Editing a minibinder against a YopX domain protein

The target is a YopX protein domain-containing protein from Tissierellia.

Target sequence: MGKIYAHTYISEEVDLRCQMVRFLVEESDGYKVAFPEEQFKDDDAFYNGYDLLKTDDAKKVGEDNDGFSKWETWQGELDDDKKVKLICYLSEYPIYNIIFTKNGEDIYQINDFRNLYSFSESALNKLQSAFPDLDYFIFK

Starting minibinder: SKPLDLYKMDAEEAARELAKFAKENGASQDVISYIEELAVMEDKPEAYIRVVSAYTKLLRQLQ

Folding the sequences together gives this model.
Amino acid sequence: MGKIYAHTYISEEVDLRCQMVRFLVEESDGYKVAFPEEQFKDDDAFYNGYDLLKTDDAKKVGEDNDGFSKWETWQGELDDDKKVKLICYLSEYPIYNIIFTKNGEDIYQINDFRNLYSFSESALNKLQSAFPDLDYFIFK
Amino acid sequence: SKPLDLYKMDAEEAARELAKFAKENGASQDVISYIEELAVMEDKPEAYIRVVSAYTKLLRQLQ
């Protein structure tokens, strides 16, 4: 797993959010998505993207227990059709936790719906070039 | 309940303050134990991110 390098937020402004979502998906050829094993306190938002991303061809690659639930992580590929569907979905509905991958490496992660992490200086530089007016924090 | 200002804290301090907040607001022992384990996690950026995420989940449950 890649080390978290930097943080920003996905914009709440609709046009910029849609541009950011398109950027993330278009930089990727795969994903890792986390869902809780059971209903999370009547909050369906943690299952956003379930039907689109937890498909028969997705492969379970991890588990985590955060005291609230057992979370299972599923890995899949992004072909052209799924990219279009995911861009449209993320433009309208936030997903709790999705990692964008390319060539098997983690490049970006949305966590807690709006936190956007970059896993390398190269990934951050591409993100900053596309969205220079956001606030970025680089971890030590 | 009063909001925590996690941005002024390092990962260990944030985890310990969140554990205290969780206890004060009646969180389960499973949640409290998870947060307390974050205070000793070696990967400090990962620990901090998990503390922030746990705080958001607690706030959503308290609604």

Every structure and binding outcome here is a prediction from computer models of the two proteins together, and none is measured.

What happens when the binder takes p.Tyr7Arg and p.Gln61Leu together? Tyr7, in a loop, only grazes the target's Tyr9, while Gln61, in helix 3, rests on the target's Phe68. The pair is predicted to improve binding, and this design becomes the parent, the one to beat. Arg7 lies against the target's Phe137, and Leu61 meets its Phe40 and Phe68. Leucine plausibly suits those rings, but either edit could explain the gain.

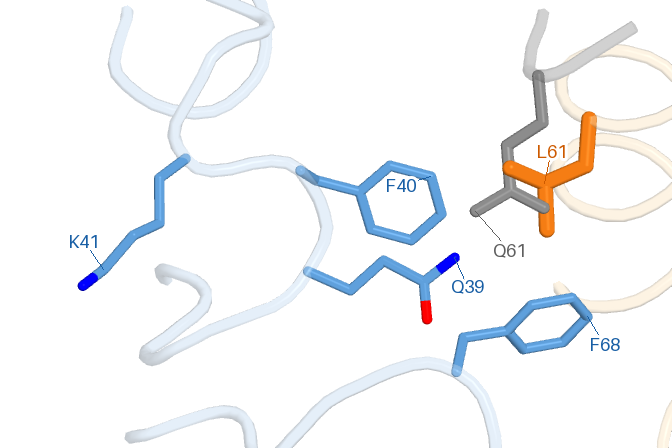
The p.Gln61Leu edit, with the old side chain gray, the new one orange, and target residues Gln39, Phe40, Lys41 and Phe68 blue. Only one of the repeated predictions is pictured each time, with dashes for its possible hydrogen bonds; only those that persist from model to model count as bonds in the text.

How does p.Arg60Leu fare? In helix 3, Arg60 forms a salt bridge with the target's Asp43 and leans on its Phe46 and Phe113. The variant scores below the parent and is dropped. Its position on the target is uncertain, so the loss of the salt bridge is only a possible cause.

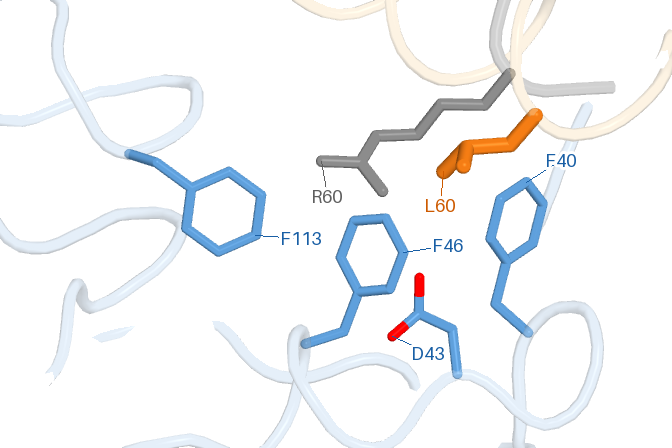
The p.Arg60Leu edit with target residues Phe40, Asp43, Phe46 and Phe113.

What does p.Tyr48Phe do? It removes the hydroxyl from a helix 3 ring that touches the target's Phe139. The design scores about level with the parent, which stays. Phe48 keeps the same contact, suggesting that the hydroxyl adds little.

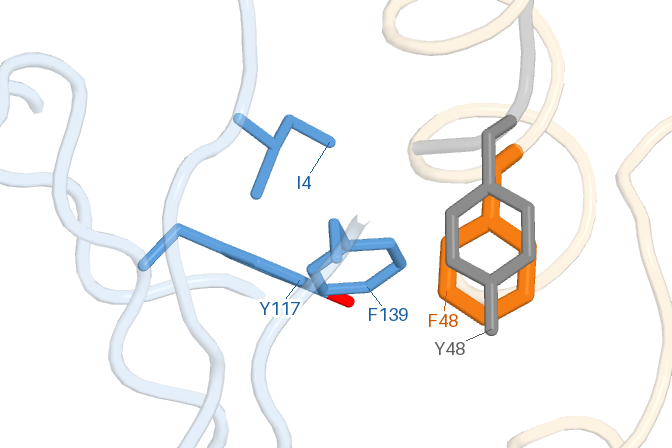
The p.Tyr48Phe edit with target residues Ile4, Tyr117 and Phe139.

And p.Tyr34Leu, in helix 2? Tyr34 lies against Asp66 in a target loop. This edit is predicted to impair binding severely and is discarded. The model cannot place the binder reliably, but a small, wholly nonpolar side chain may be a poor substitute for a broad ring beside this acidic loop.

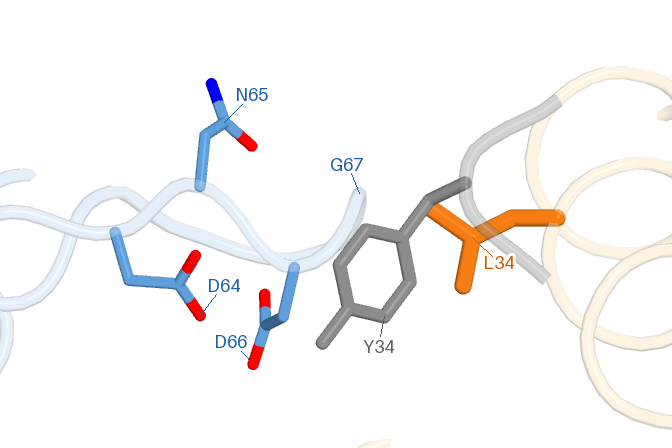
The p.Tyr34Leu edit with target residues Asp64, Asn65, Asp66 and Gly67.

What comes of p.Ser53Glu? From helix 3, Ser53 hydrogen-bonds to the target's Tyr96 and Asp112. The result scores below the parent, so serine stays. There is no dependable model of the new contacts, though glutamate would probably crowd the site and bring a negative charge close to the aspartate.

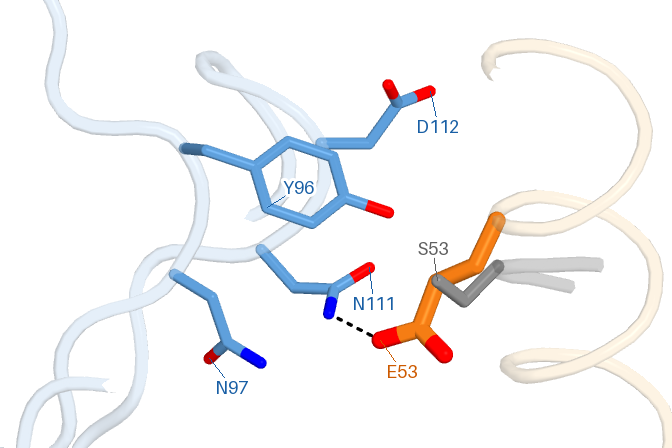
The p.Ser53Glu edit with target residues Tyr96, Asn97, Asn111 and Asp112.

One helical turn along, what is the effect of p.Thr56Tyr? Thr56 sits against the target's Asp112 and hydrogen-bonds to it. The design scores far above the parent and replaces it. Tyr56 gives up that bond but spreads across the target's Tyr96, Asp112 and Phe113, while the binder's Ile49 gains contact with target Phe139. Covering this aromatic patch seems to be worth more than the hydrogen bond.

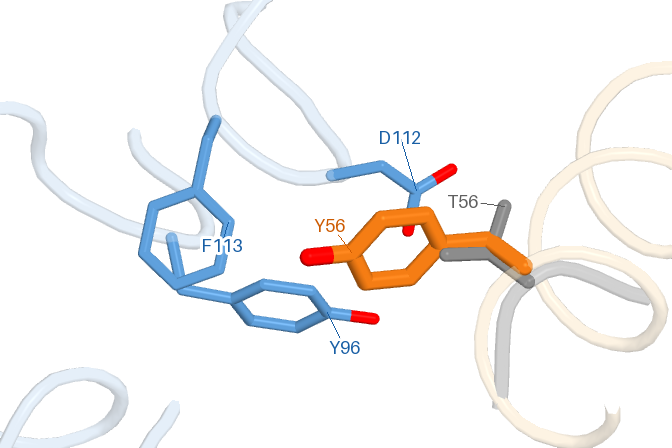
The p.Thr56Tyr edit with target residues Tyr96, Asp112 and Phe113.

With Tyr56 in place, how does p.Arg60Leu fare? Arg60 still pairs with the target's Asp43 and touches its Phe46. This time the edit is predicted to improve binding, and it is carried forward. Leu60 keeps the Phe46 contact, and the binder's Lys57 gains a hydrogen bond to target Tyr96. Only residue 56 differs between the two attempts. Perhaps the tyrosine, which now covers the target's Phe113, creates a nonpolar setting that suits leucine.

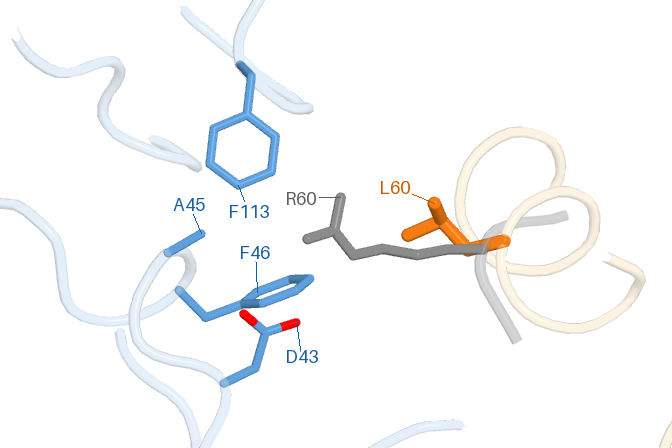
The p.Arg60Leu edit with target residues Asp43, Ala45, Phe46 and Phe113.

What follows from p.Arg7Leu with p.Lys44Ile? In this parent, Arg7 hydrogen-bonds to the target's His7, forms a salt bridge with its Asp135 and lies on its Phe137. Lys44, in helix 3, just brushes target Lys140. The pair scores far below the parent and is set aside. Neither new residue holds a steady contact, and the binder's Pro45 and Ile49 lose target Lys140 and Phe139, respectively. Arginine's lost interactions are the likelier cause, though the edits are not separated.

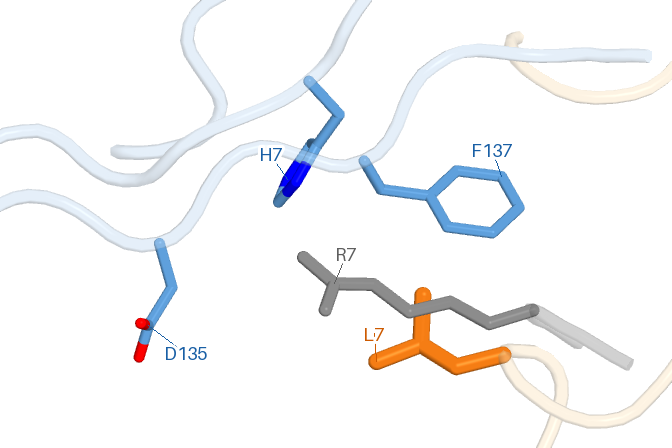
The p.Arg7Leu edit with target residues His7, Asp135 and Phe137.

Where does p.Tyr56Asn lead? Tyr56 currently covers the target's Asp112 and Phe113. Predicted binding is greatly impaired, and tyrosine stays. Asn56 hydrogen-bonds to Asp112, much as threonine did, but misses Phe113, and the binder's Pro45 and Ile49 shed the same contacts as in the previous step. Both small polar residues trail tyrosine, which points to the value of the ring.

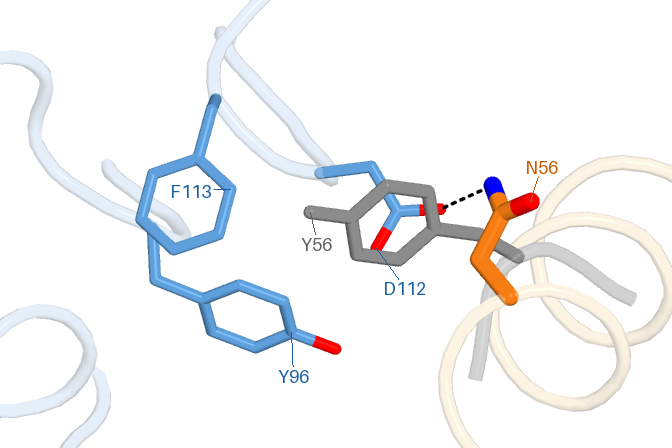
The p.Tyr56Asn edit with target residues Tyr96, Asp112 and Phe113.

What about p.Ala54Lys? Ala54, in helix 3, makes only glancing contact with the target's Phe68. The variant scores well below the parent and goes no further. Its modelled placement is too doubtful to explain the large drop, but there may be no room here for a long, charged side chain.

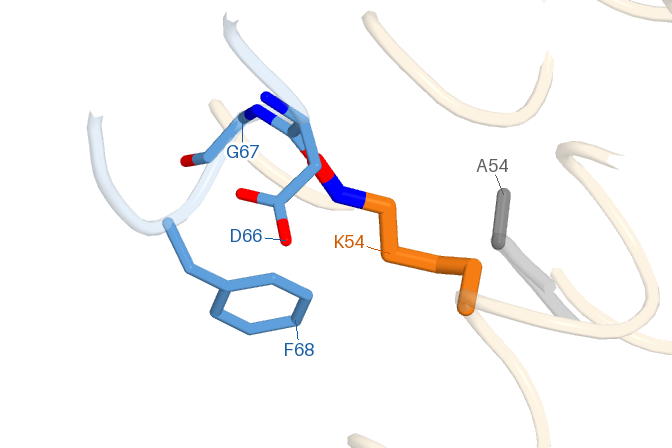
The p.Ala54Lys edit with target residues Asp66, Gly67 and Phe68.

How do p.Val52Glu and p.Leu60Phe act together in helix 3? Val52 skims the target's Asp112, Asn115 and Tyr117, and Leu60 rests on its Phe46. The combination is predicted to impair binding sharply and is not kept. Glu52 hydrogen-bonds to target Tyr117, and Phe60 reaches target Phe40, Asp43 and Phe46. Yet the binder loses its Arg7 salt bridge and Lys57 hydrogen bond, among other changes. Either the added charge or the added bulk might shift it out of register.

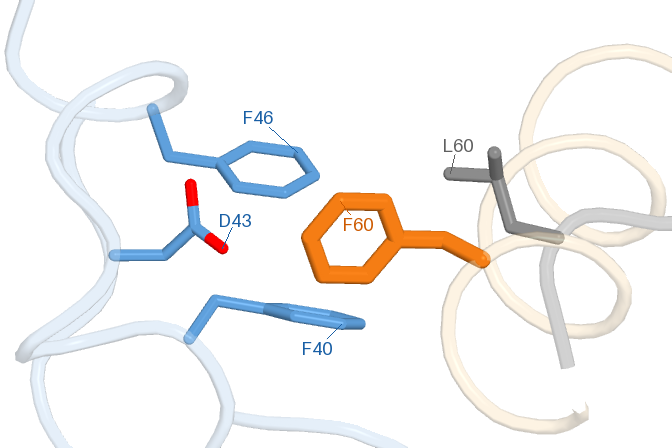
The p.Leu60Phe edit with target residues Phe40, Asp43 and Phe46.

What do p.Arg7Met and p.Asp30Glu bring? Arg7 engages the target's His7, Asp135 and Phe137, and Asp30, in helix 2, sits against its Gly67. This design scores below the parent, which is retained. Met7 still touches His7 and Phe137 but offers neither hydrogen bond nor salt bridge, while Glu30 scarcely reaches Gly67. The result fits a preference for arginine, although either edit may contribute.

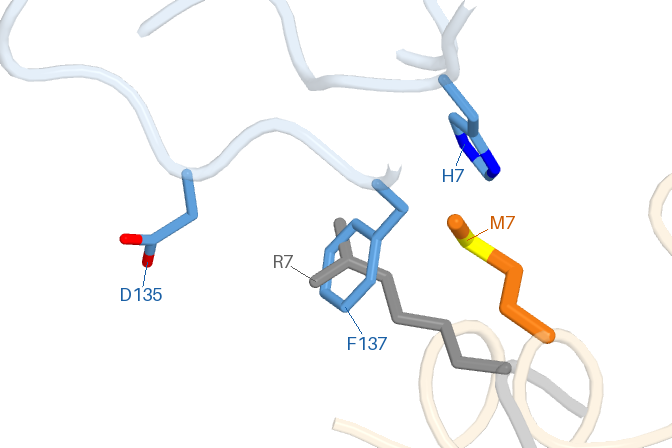
The p.Arg7Met edit with target residues His7, Asp135 and Phe137.

What does p.Leu60Asn change? It puts an amide of similar size where leucine meets the target's Phe46. The variant scores far below the parent and is dropped. Asn60 leaves Phe46 and makes a backbone hydrogen bond with target Lys41, while the binder's Arg7, Pro45 and Ile49 each lose a contact. The new bond apparently cannot make up for the nonpolar cover on Phe46.

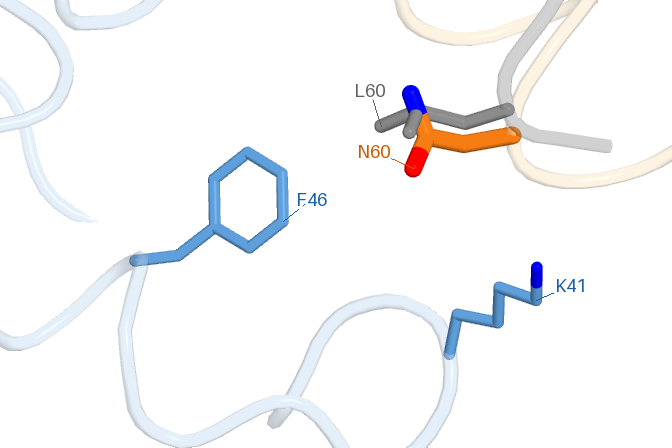
The p.Leu60Asn edit with target residues Lys41 and Phe46.

How does the interface respond to p.Pro45Leu? Early in helix 3, Pro45 nestles against the target's Tyr5, Phe139 and Lys140. The edit is predicted to impair binding, so proline remains. Leu45 touches target Lys3 and Tyr5 instead, and neither it nor the binder's Ile49 contacts Phe139. Proline's compact, rigid ring probably fits this corner more closely.

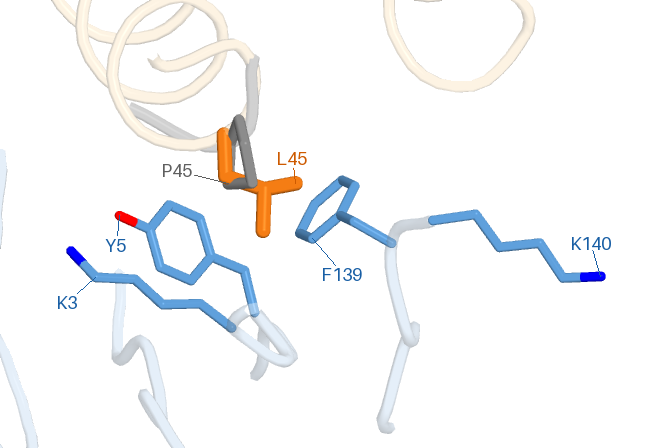
The p.Pro45Leu edit with target residues Lys3, Tyr5, Phe139 and Lys140.

What happens with p.Ser28Thr and p.Arg50Val? Ser28, in a loop, lightly touches the target's Gly67, and Arg50, in helix 3, forms a salt bridge with its Asp64. The pair scores far below the parent and is discarded. No trustworthy arrangement of the complex emerges. Valine cannot make the salt bridge, a plausible cause that this step does not isolate.

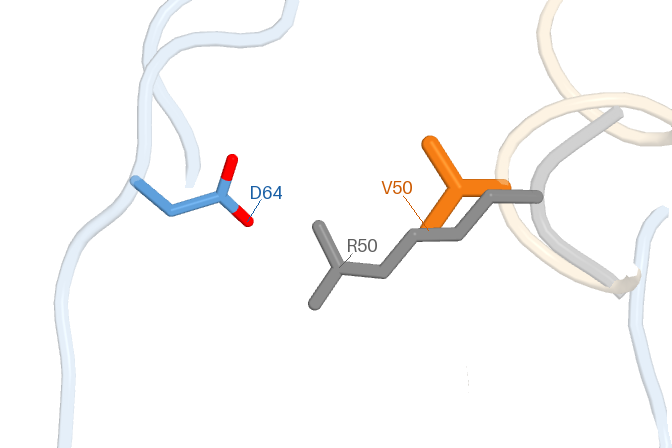
The p.Arg50Val edit with target residue Asp64.

And p.Pro45Glu with p.Tyr48Arg? Pro45 meets the target's Tyr5, Phe139 and Lys140, while Tyr48 now lies on its Phe137 and Phe139. These edits are predicted to impair binding heavily, and the parent stands. Glu45 keeps only Phe139, which Arg48 hardly reaches. New contacts appear elsewhere, but the binder's Ser53 and Lys57 both lose their bonds to target Tyr96. Charged residues seem ill suited to this aromatic surface, though the cost cannot be divided between them.

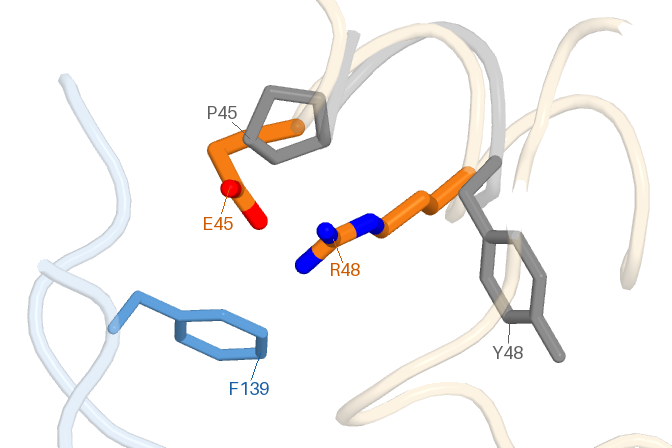
The p.Pro45Glu and p.Tyr48Arg edits with target residue Phe139, the old binder laid onto the new pose.

What if the same positions take p.Pro45Ala and p.Tyr48Pro? The old residues together cover the target's Tyr5, Phe137, Phe139 and Lys140. The design scores far below the parent and is not adopted. Neither replacement keeps a stable contact, and the binder's bonds to target Tyr96 disappear again. The smaller side chains probably leave the patch bare, and proline at 48 may also distort the helix.

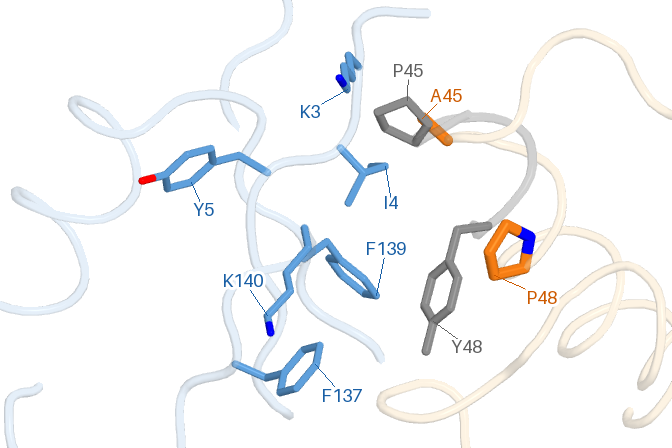
The p.Pro45Ala and p.Tyr48Pro edits with target residues Lys3, Ile4, Tyr5, Phe137, Phe139 and Lys140.

The best design carries p.Tyr7Arg, p.Thr56Tyr, p.Arg60Leu and p.Gln61Leu. It scores far above the start, and its interface is modelled with confidence.

Final minibinder: SKPLDLRKMDAEEAARELAKFAKENGASQDVISYIEELAVMEDKPEAYIRVVSAYYKLLLLLQ

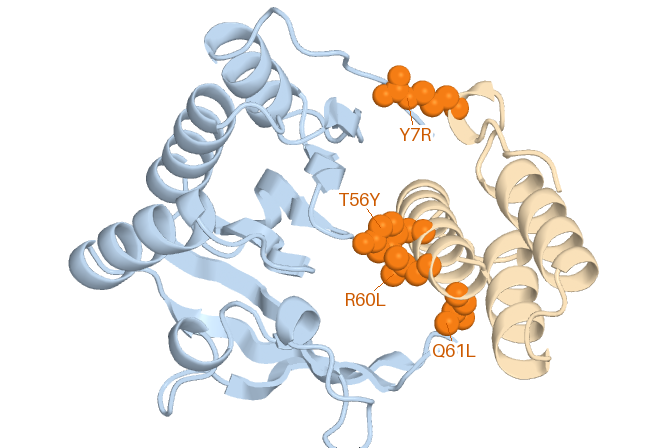
The final complex, with the target pale blue, the binder pale orange, and side chains that differ from the start as orange spheres.

The predictions favor a binder whose helix 3 covers the target's aromatic residues. They prefer tyrosine at 56 over target Asp112 and Phe113 and, once it is present, leucine at 60 against target Phe46. Farther along the interface they favor proline at 45 and an aromatic ring at 48, beside target Phe139. The binder's Val31, Leu58 and Leu61 gather around target Phe68, and its Ile49 meets target Tyr5, Tyr117 and Phe139, though none of these is tested alone.

Polar contacts complete the modelled fit: a small serine at 53 for target Tyr96 and Asp112, and the binder's Arg7, Arg50 and Lys57 for target Asp135, Asp64 and Asp66, respectively. Support for the arginines comes only from paired edits, and Lys57 is never varied. The predictions also favor keeping tyrosine at 34 and alanine at 54. They argue against long, charged side chains at 53 or 54, and against trading nonpolar cover at 56 or 60 for a small polar residue, even one that makes a hydrogen bond.